The target is a DUF6633 family protein from Capnocytophaga, or possibly one domain of it.

Target sequence: MQNDKPAAAQTQSIATASREKYLKLYNPNKCLQFVHKLKSVSDAINAQAPTVAQIKRNCGEEFTHSLLMAWLVYLNEILGLKNPMSESQIQLCATHILKEFNYLKFSDLSLLFNRIITGQYGEFYESLSIAKVLTFFREYDKERTEIAVDEAERQHNEFRYQEVKNENPKDFFKRQIKKIYR

Starting minibinder sequence: MRSLRILLRLRLLEEAVKEEFARLFEKFLKASKDGDSDDAPRLVRRFVRAMRRLFRRGLDDEDDDDF

In silico complex, binder last:
Amino acid sequence: MQNDKPAAAQTQSIATASREKYLKLYNPNKCLQFVHKLKSVSDAINAQAPTVAQIKRNCGEEFTHSLLMAWLVYLNEILGLKNPMSESQIQLCATHILKEFNYLKFSDLSLLFNRIITGQYGEFYESLSIAKVLTFFREYDKERTEIAVDEAERQHNEFRYQEVKNENPKDFFKRQIKKIYR
Amino acid sequence: MRSLRILLRLRLLEEAVKEEFARLFEKFLKASKDGDSDDAPRLVRRFVRAMRRLFRRGLDDEDDDDF
């Protein structure tokens, strides 16, 4: 095989820089301090935060799993529940999040966790369990998916607007020509 | 003003938590890499406890030695 000392050193340097960046920017304490800037799920989708999958790709599964565990620890602590998740539940919950919701951005996590903390998914959090946390993720994901569908329908309806207006067929034609010649 | 002092104090706490968060995180990853896989439950427990203390107390790292 080729001598890959330069490649190995470069790979380590890139991975180290990525970890430092993600730990600096996407720890839960920092993200939740600034969550007020995310007024809607659309804001979370459009934010420049990485997805869980992107962090996994750049820094590996163990790093990403541990980062999710840290977020779940933060959630436990800030909720102050009578029956929070145990260490084993946090570990397993992070595994499920990594498998099932890796397309969510850390901006999505920020908004979701803020909604959990402020009671938007229910007023009684006497206990927290893996099932409850994953239910909150599914509720958030449902809204996120609906927004994505609405955006796709809006784009489709913009195409169909030309068929309905009839007063300006020339404008429709001009727009189709522009798309072709881009 | 009291609101301004609280906000400034929260910013200073954020910076210290950010640095300590990264330190604890890298310490855990190194221990996990170097450690026996049979110790994984113990390492996870230590990590969770260290993060709990960090988030509760901010800069108090006197219990980090478990990690």

All structures and binding outcomes described here are computational predictions, and none has been measured.

## Ala22→Glu/Leu29→Met/Val48→Ile

In the binder's first helix, Ala22 touches the target's Leu23, and Leu29 lies against Glu62 and Phe63. Val48, in the second helix, meets the target's Val73 and Glu87. With these mutations, the binder is predicted to bind more tightly, and the variant replaces the starting design as the incumbent.

Glu22 additionally reaches the target's Lys24, Met29 keeps its partners, and Ile48 extends to Met69 and Ile90. The binder's Arg9, Leu10 and Leu13 also gain contacts around the target's Tyr74 and Ile78. Isoleucine's extra carbon plausibly fills a hydrophobic patch, although no single mutation can be credited.

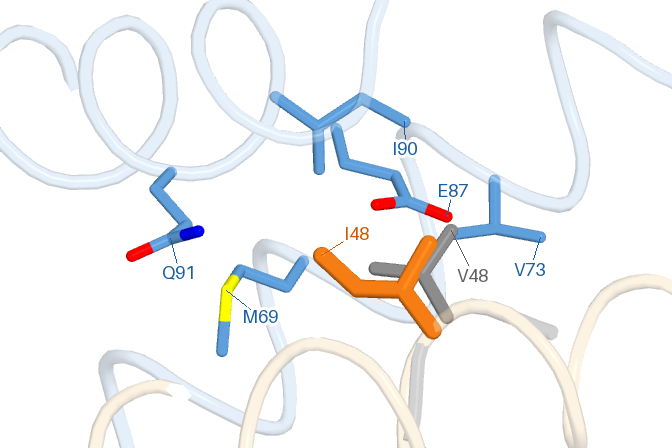
Val48→Ile beside target Met69, Val73, Glu87 and Ile90, with the old side chain gray, the new one orange and target residues blue. Each close-up shows one of several predicted models, with close polar atoms joined by dashes; the discussion ignores those that don't recur across predictions.

## Phe47→Leu/Arg52→Glu

On the second helix, Phe47 rests on the target's Ser66 and Met69, while Arg52 lies along Glu77 and forms a salt bridge with Glu87. The predicted effect of this pair is strongly unfavorable. No reliable complex emerges. Leucine may fill the ring's space poorly, and Glu52 would bring negative charge near the target's glutamates; either could be responsible.

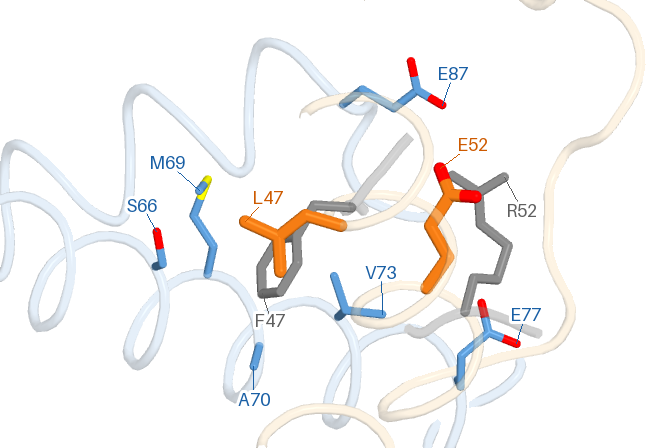
Phe47→Leu/Arg52→Glu, overlaid on the incumbent's pose near target Ser66, Met69, Glu77 and Glu87.

## Leu10→Met/Ser32→Thr/Arg56→Lys

The binder's Leu10 contacts the target's Tyr74 and Ile78, Ser32 hydrogen-bonds to Glu62, and Arg56 pairs with Glu77. Modelled binding moves neither up nor down appreciably, so the incumbent stays. Met10 touches the target's Leu32 and Ile78 and makes a backbone hydrogen bond with Asn29. Thr32 preserves its hydrogen bond, whereas Lys56 only grazes Glu77. Small gains and losses may cancel.

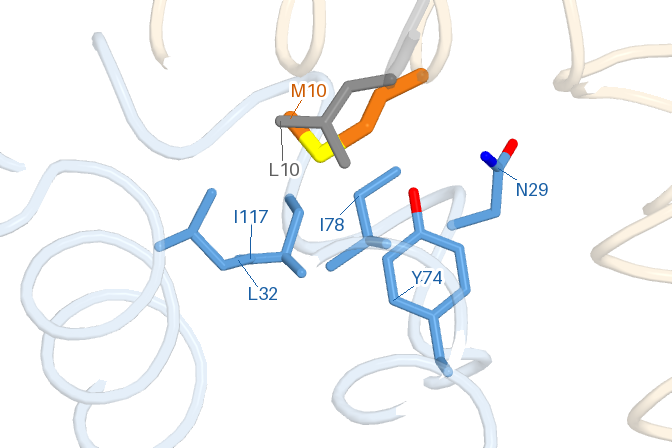
Leu10→Met among target Asn29, Leu32, Tyr74 and Ile78.

## Glu14→Phe/Phe28→Leu

Both positions lie on the first helix, Glu14 against the target's Asn29 and Gln33, and Phe28 against Ser66. Once mutated, the binder is expected to bind far more loosely, and its placement becomes uncertain. A large nonpolar ring at position 14 probably suits these amide neighbours badly, but the shortened side chain at 28 may contribute.

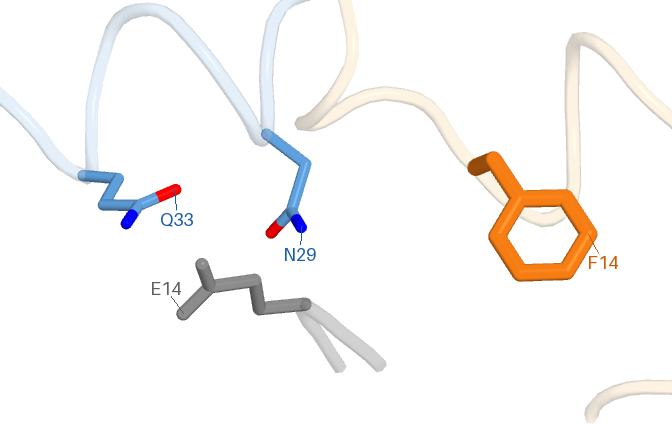
Glu14→Phe, superposed on the incumbent's pose beside target Asn29 and Gln33.

## Ile48→Arg/Arg52→Asn

Ile48 sits among the target's Met69, Val73, Glu87 and Ile90, with the binder's Arg52 a turn away, bridging to Glu87. This combination is computed to be highly unfavorable, and yields no dependable pose. Forcing a long, charged side chain into a largely hydrophobic site is a likely cost, though it cannot be separated from the change at 52.

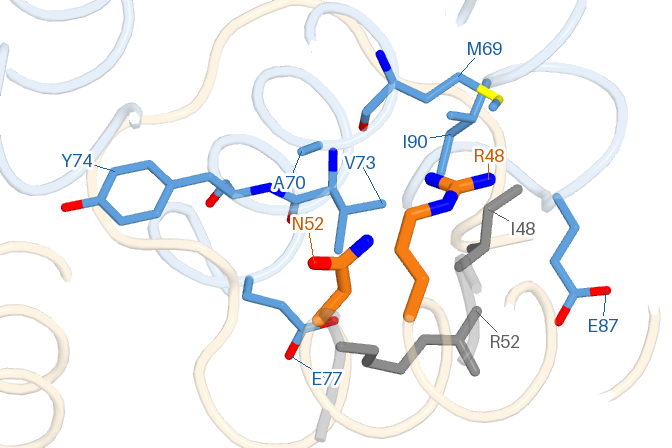
Ile48→Arg/Arg52→Asn on the incumbent's pose, near target Met69, Val73, Glu77, Glu87 and Ile90.

## Phe47→Met

Here the binder's Phe47, which covers the target's Ser66 and Met69, changes alone. Predicted binding falls steeply, and the model cannot place the binder with confidence. Methionine is hydrophobic but flexible, so the site appears to need the shape of a rigid ring. The leucine tried earlier may have suffered for the same reason.

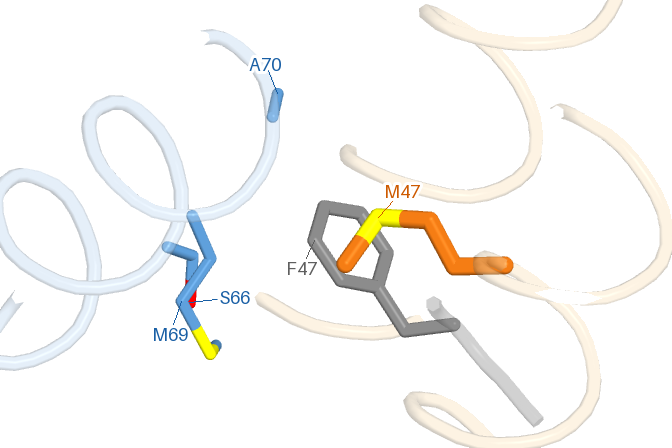
Phe47→Met, laid onto the incumbent's pose by target Ser66, Met69 and Ala70.

## Phe47→Tyr

This mutation adds a hydroxyl to the ring that faces the target's Ser66 and Met69. The variant is predicted to bind much more loosely, without a trustworthy pose. Aromatic character is thus insufficient: the hydroxyl may be crowded, or buried without a partner. Taken together, the substitutions at 47 suggest a close fit to phenylalanine.

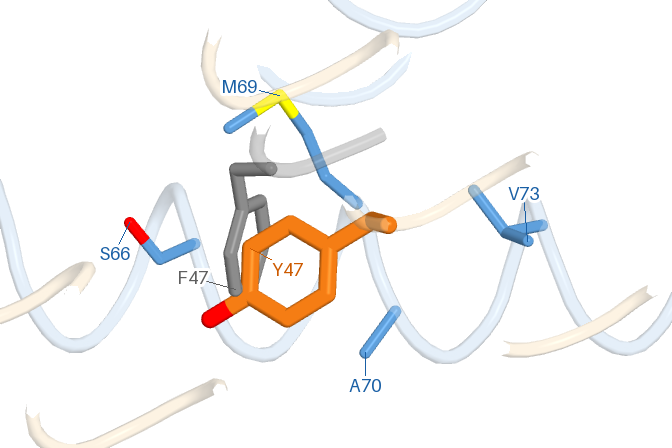
Phe47→Tyr with target Ser66, Met69, Ala70 and Val73.

## Leu13→Met/Phe25→Trp

Along the first helix, Leu13 touches the target's Tyr74 and Ile78, and Phe25 nestles among Leu23, Phe63, Ser66 and Leu67. The modelled effect is severely unfavorable, leaving no credible complex. Tryptophan may be too large for this hydrophobic site, although Met13 is not tested separately.

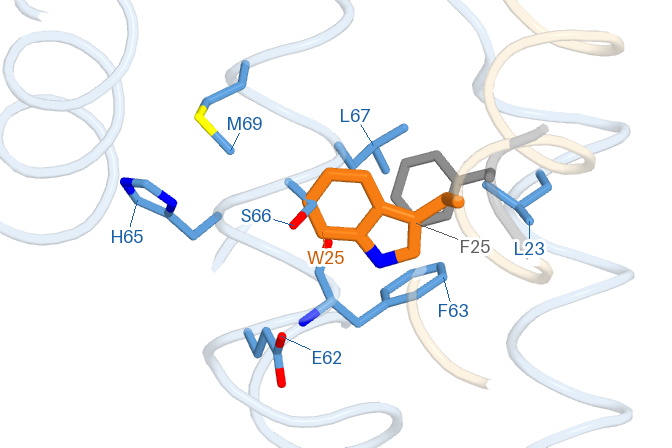
Phe25→Trp, overlaid on the incumbent's pose among target Leu23, Phe63, Ser66 and Leu67.

## Phe21→His/Glu22→Leu/Lys33→Ala

The binder's Phe21 contacts the target's Leu23, Asn27, Pro28, Leu67 and Ala70. Glu22 lies against Leu23 and Lys24, while Lys33 has no consistent partner. According to the model, binding drops far below the incumbent's, and the binder finds no settled position. A smaller, polar ring in Phe21's mostly nonpolar surroundings is a plausible cause, but the other mutations confound it.

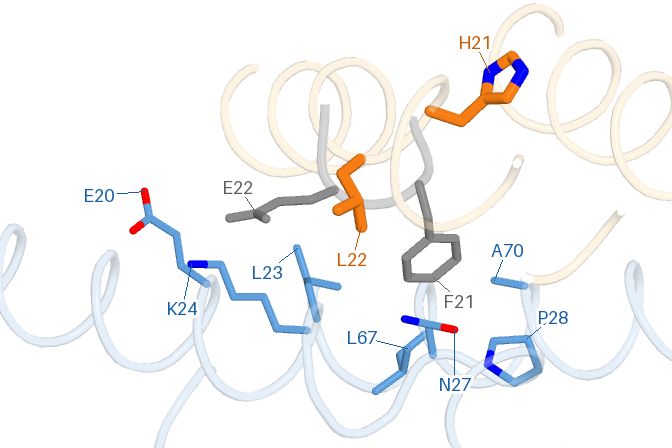
Phe21→His/Glu22→Leu on the incumbent's pose, with target Leu23, Lys24, Pro28, Leu67 and Ala70.

## Glu22→Leu/Phe25→Met

Glu22 borders the target's Leu23 and Lys24, and Phe25 occupies the neighbouring site by Phe63 and Leu67. With both replaced, the binder is expected to hold the target far more loosely, and no reliable pose results. Methionine may underfill the space that tryptophan would overfill. However, Leu22 appears in both this variant and the preceding one, so losing the glutamate beside the target's Lys24 is also a possible explanation.

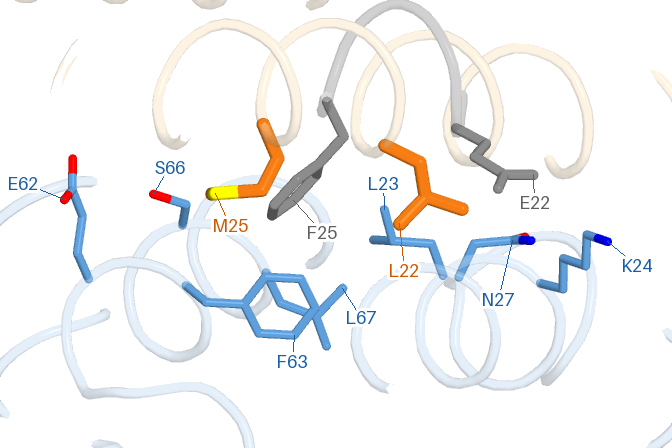
Glu22→Leu/Phe25→Met, superposed on the incumbent's pose near target Leu23, Lys24, Phe63 and Leu67.

## Leu7→Tyr/Glu14→Leu

The binder's Leu7 makes no persistent contact, whereas Glu14 meets the target's Asn29 and Gln33. The prediction for this pair is strongly unfavorable, with the binder's location unresolved. As with phenylalanine, a hydrophobic residue at 14 may be mismatched to a polar surface, although again it arrives with another mutation.

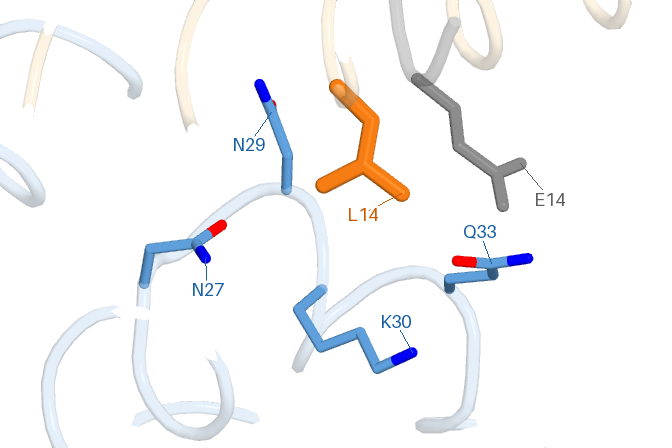
Glu14→Leu near target Asn27, Asn29, Lys30 and Gln33.

## Arg9→Leu/Lys33→Asn

The binder's Arg9 hydrogen-bonds to the backbone of the target's Ile78, while Lys33 lacks a regular partner. Computed binding moves downward, and the incumbent is retained. Leu9 makes no lasting contact, and Asn33 merely brushes the target's Glu62. The binder's Leu10 also loses Tyr74 and Ile78, and Val17 loses Asn29. Arg9 may help tether this end of the helix in the current pose.

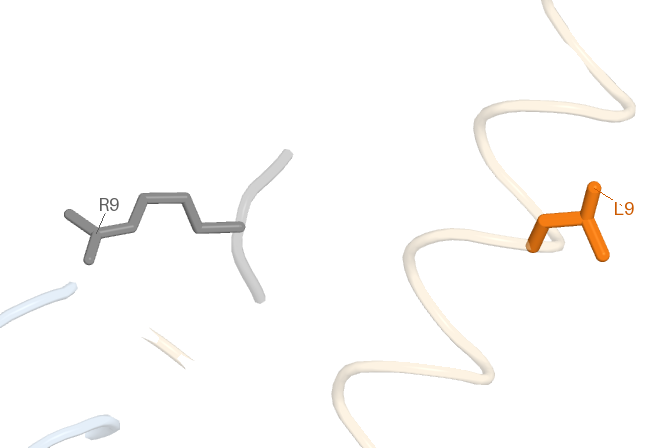
Arg9→Leu, with the old binder laid onto the new pose and no target residue near enough to be drawn.

## Leu10→Arg

The binder's Leu10 lies on the target's hydrophobic Tyr74 and Ile78. With arginine there, the binder is predicted to bind far more loosely and cannot be positioned reliably. Since the variant carrying methionine was tolerated, the difficulty is probably the charge or bulk of the guanidinium group.

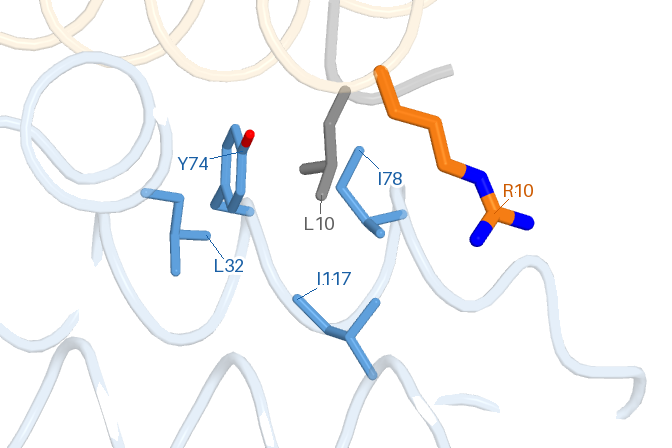
Leu10→Arg, overlaid on the incumbent's pose by target Leu32, Tyr74, Ile78 and Ile117.

## Arg2→Phe/Phe21→Met

The binder's Arg2 only skims the target's Leu79, Leu81 and Glu123, whereas Phe21 is closely surrounded by Leu23, Asn27, Pro28, Leu67 and Ala70. The computed effect is very unfavorable, with no convincing pose. Phe21 is the likelier source, as both variants that replace it fare badly, although neither isolates it.

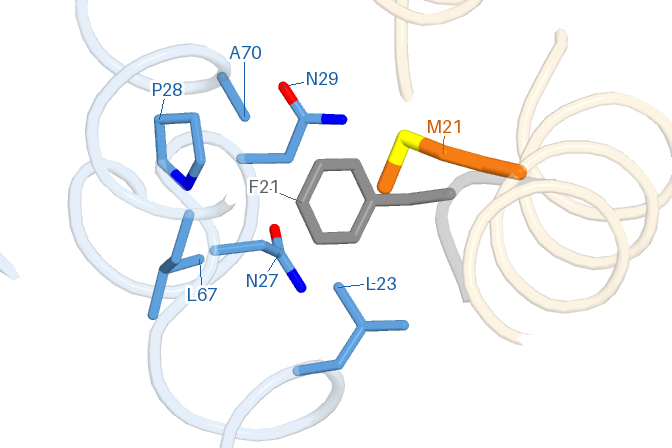
Phe21→Met among target Leu23, Asn27, Pro28, Leu67 and Ala70.

## Phe28→Tyr/Arg52→Ala

The binder's Phe28 touches the target's Ser66, and Arg52 runs past Glu77 to pair with Glu87. Modelled binding moves upward, and this variant becomes the incumbent.

Tyr28 has no stable contact, while Ala52 still touches Glu77, and the binder shifts on the target. Its Leu10 now meets the target's Gln33, Glu14 meets Lys30, and Lys18 forms a salt bridge with Glu20. The contacts of Ile6 with the target's Ile117, Arg9 with Ile78 and Leu10 with Tyr74 disappear. The gain may come from this repositioning. Arg52's salt bridge is dispensable here, so its loss alone is unlikely to explain the earlier variants at that position.

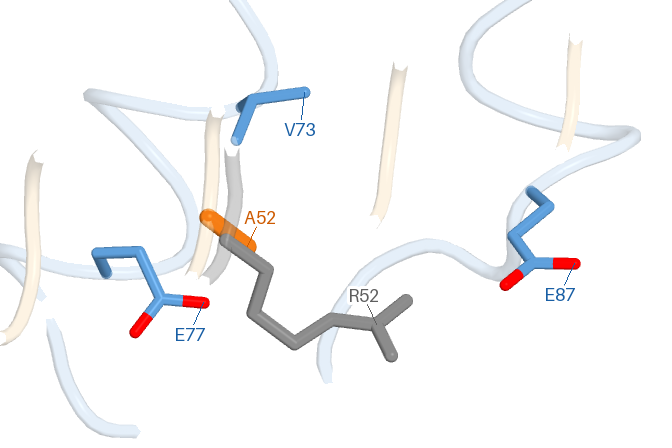
Arg52→Ala beside target Val73, Glu77 and Glu87.

## Glu14→Asn

In the shifted pose, the binder's Glu14 forms a salt bridge with the target's Lys30. Once asparagine replaces it, the binder is predicted to bind more tightly, and the mutation is carried forward. Asn14 hydrogen-bonds to the target's Asn29, while the binder's Phe55 loses contact with Ala70. A short amide may fit this polar spot more precisely than glutamate, whose salt bridge could be worth little if exposed to solvent.

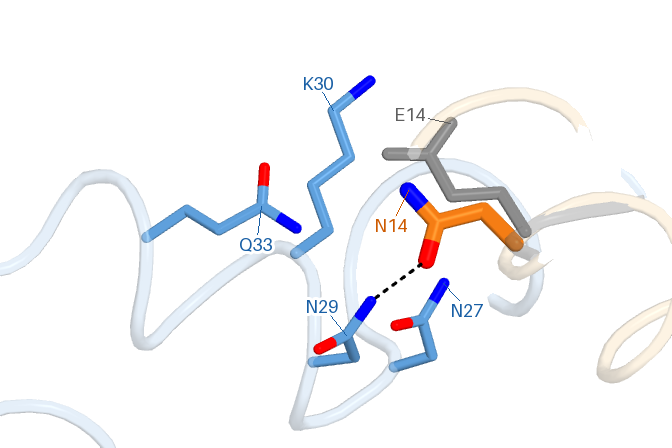
Glu14→Asn with target Asn27, Asn29, Lys30 and Gln33.

## Asn14→His

The binder's Asn14, hydrogen-bonded to the target's Asn29, is exchanged for an imidazole ring. The predicted effect is strongly unfavorable, so asparagine stays. His14 presses against the target's Asn29 and Lys30 without the hydrogen bond, and the pose moves. Polarity alone seems insufficient; every variant at 14 is consistent with a preference for a compact hydrogen-bonding group.

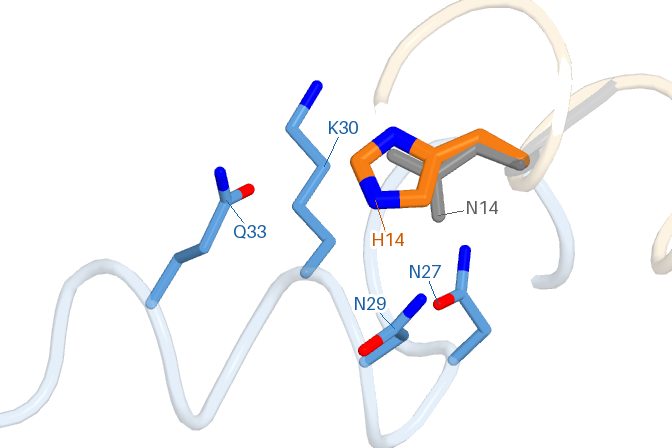
Asn14→His next to target Asn27, Asn29, Lys30 and Gln33.

## Ser32→Arg/Arg45→Ser

The binder's Ser32 by now has no consistent contact, and Arg45, on the second helix, lies against the target's Glu87. Per the model, binding rises, and the variant takes over as the incumbent. Arg32 forms a salt bridge with the target's Glu62, and Ser45 hydrogen-bonds to Glu87, although the binder's Arg49 loses contact with that glutamate. Each new side chain seems matched in length to its acidic partner, but their contributions cannot be separated.

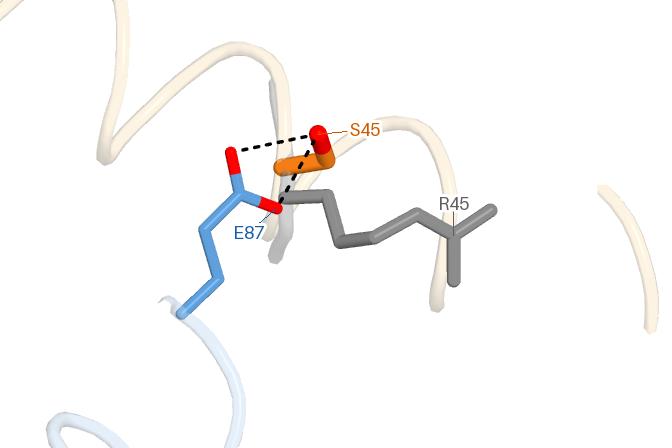
Arg45→Ser beside target Glu87.

## What the predictions favor

This last incumbent is the best design overall, with a confidently modelled interface and far stronger predicted binding than the start. It carries Glu14→Asn/Ala22→Glu/Phe28→Tyr/Leu29→Met/Ser32→Arg/Arg45→Ser/Val48→Ile/Arg52→Ala.

Final sequence: MRSLRILLRLRLLNEAVKEEFERLFEKYMKARKDGDSDDAPRLVSRFIRAMARLFRRGLDDEDDDDF

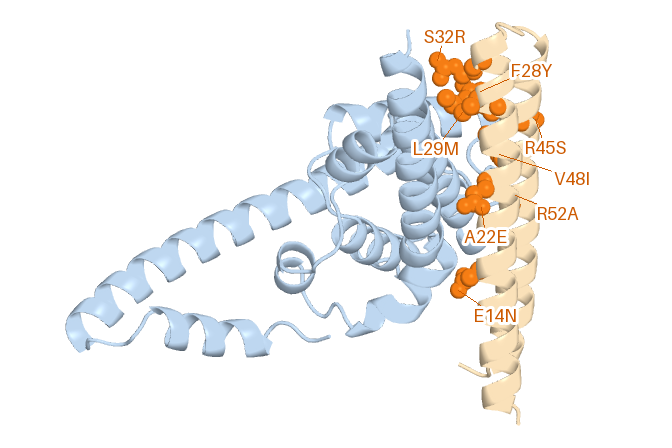
The whole final complex, with the target pale blue, the binder pale orange and side chains that differ from the start as orange spheres.

The predictions favor a hydrophobic core spread over both binder helices. Phe21 covers the target's Leu23, Phe63, Ser66, Leu67 and Ala70; Phe25 lies on Arg19, Glu62 and Phe63; and Phe47 rests on Ser66 and Met69. Phenylalanine appears preferred at each, with direct evidence only at 47. Ile48 supplies a branched hydrophobic side chain for the target's Met69, Val73 and Ile90. Met51 and Phe55, which were never varied, continue the core over Ala70 and Val73.

Around this core, the modelled interface favors well-placed polar groups: the binder's Asn14 for the target's Asn29, Ser45 for Glu87, and Lys18, Glu26, Arg32 and Arg56 for Glu20, Arg19, Glu62 and Glu77, respectively. Alanine suffices at 52, and salt bridges need not all be preserved. The predictions argue against replacing the core phenylalanines, even conservatively, against arginine at 10 and probably at 48, and against bulky or hydrophobic side chains at 14.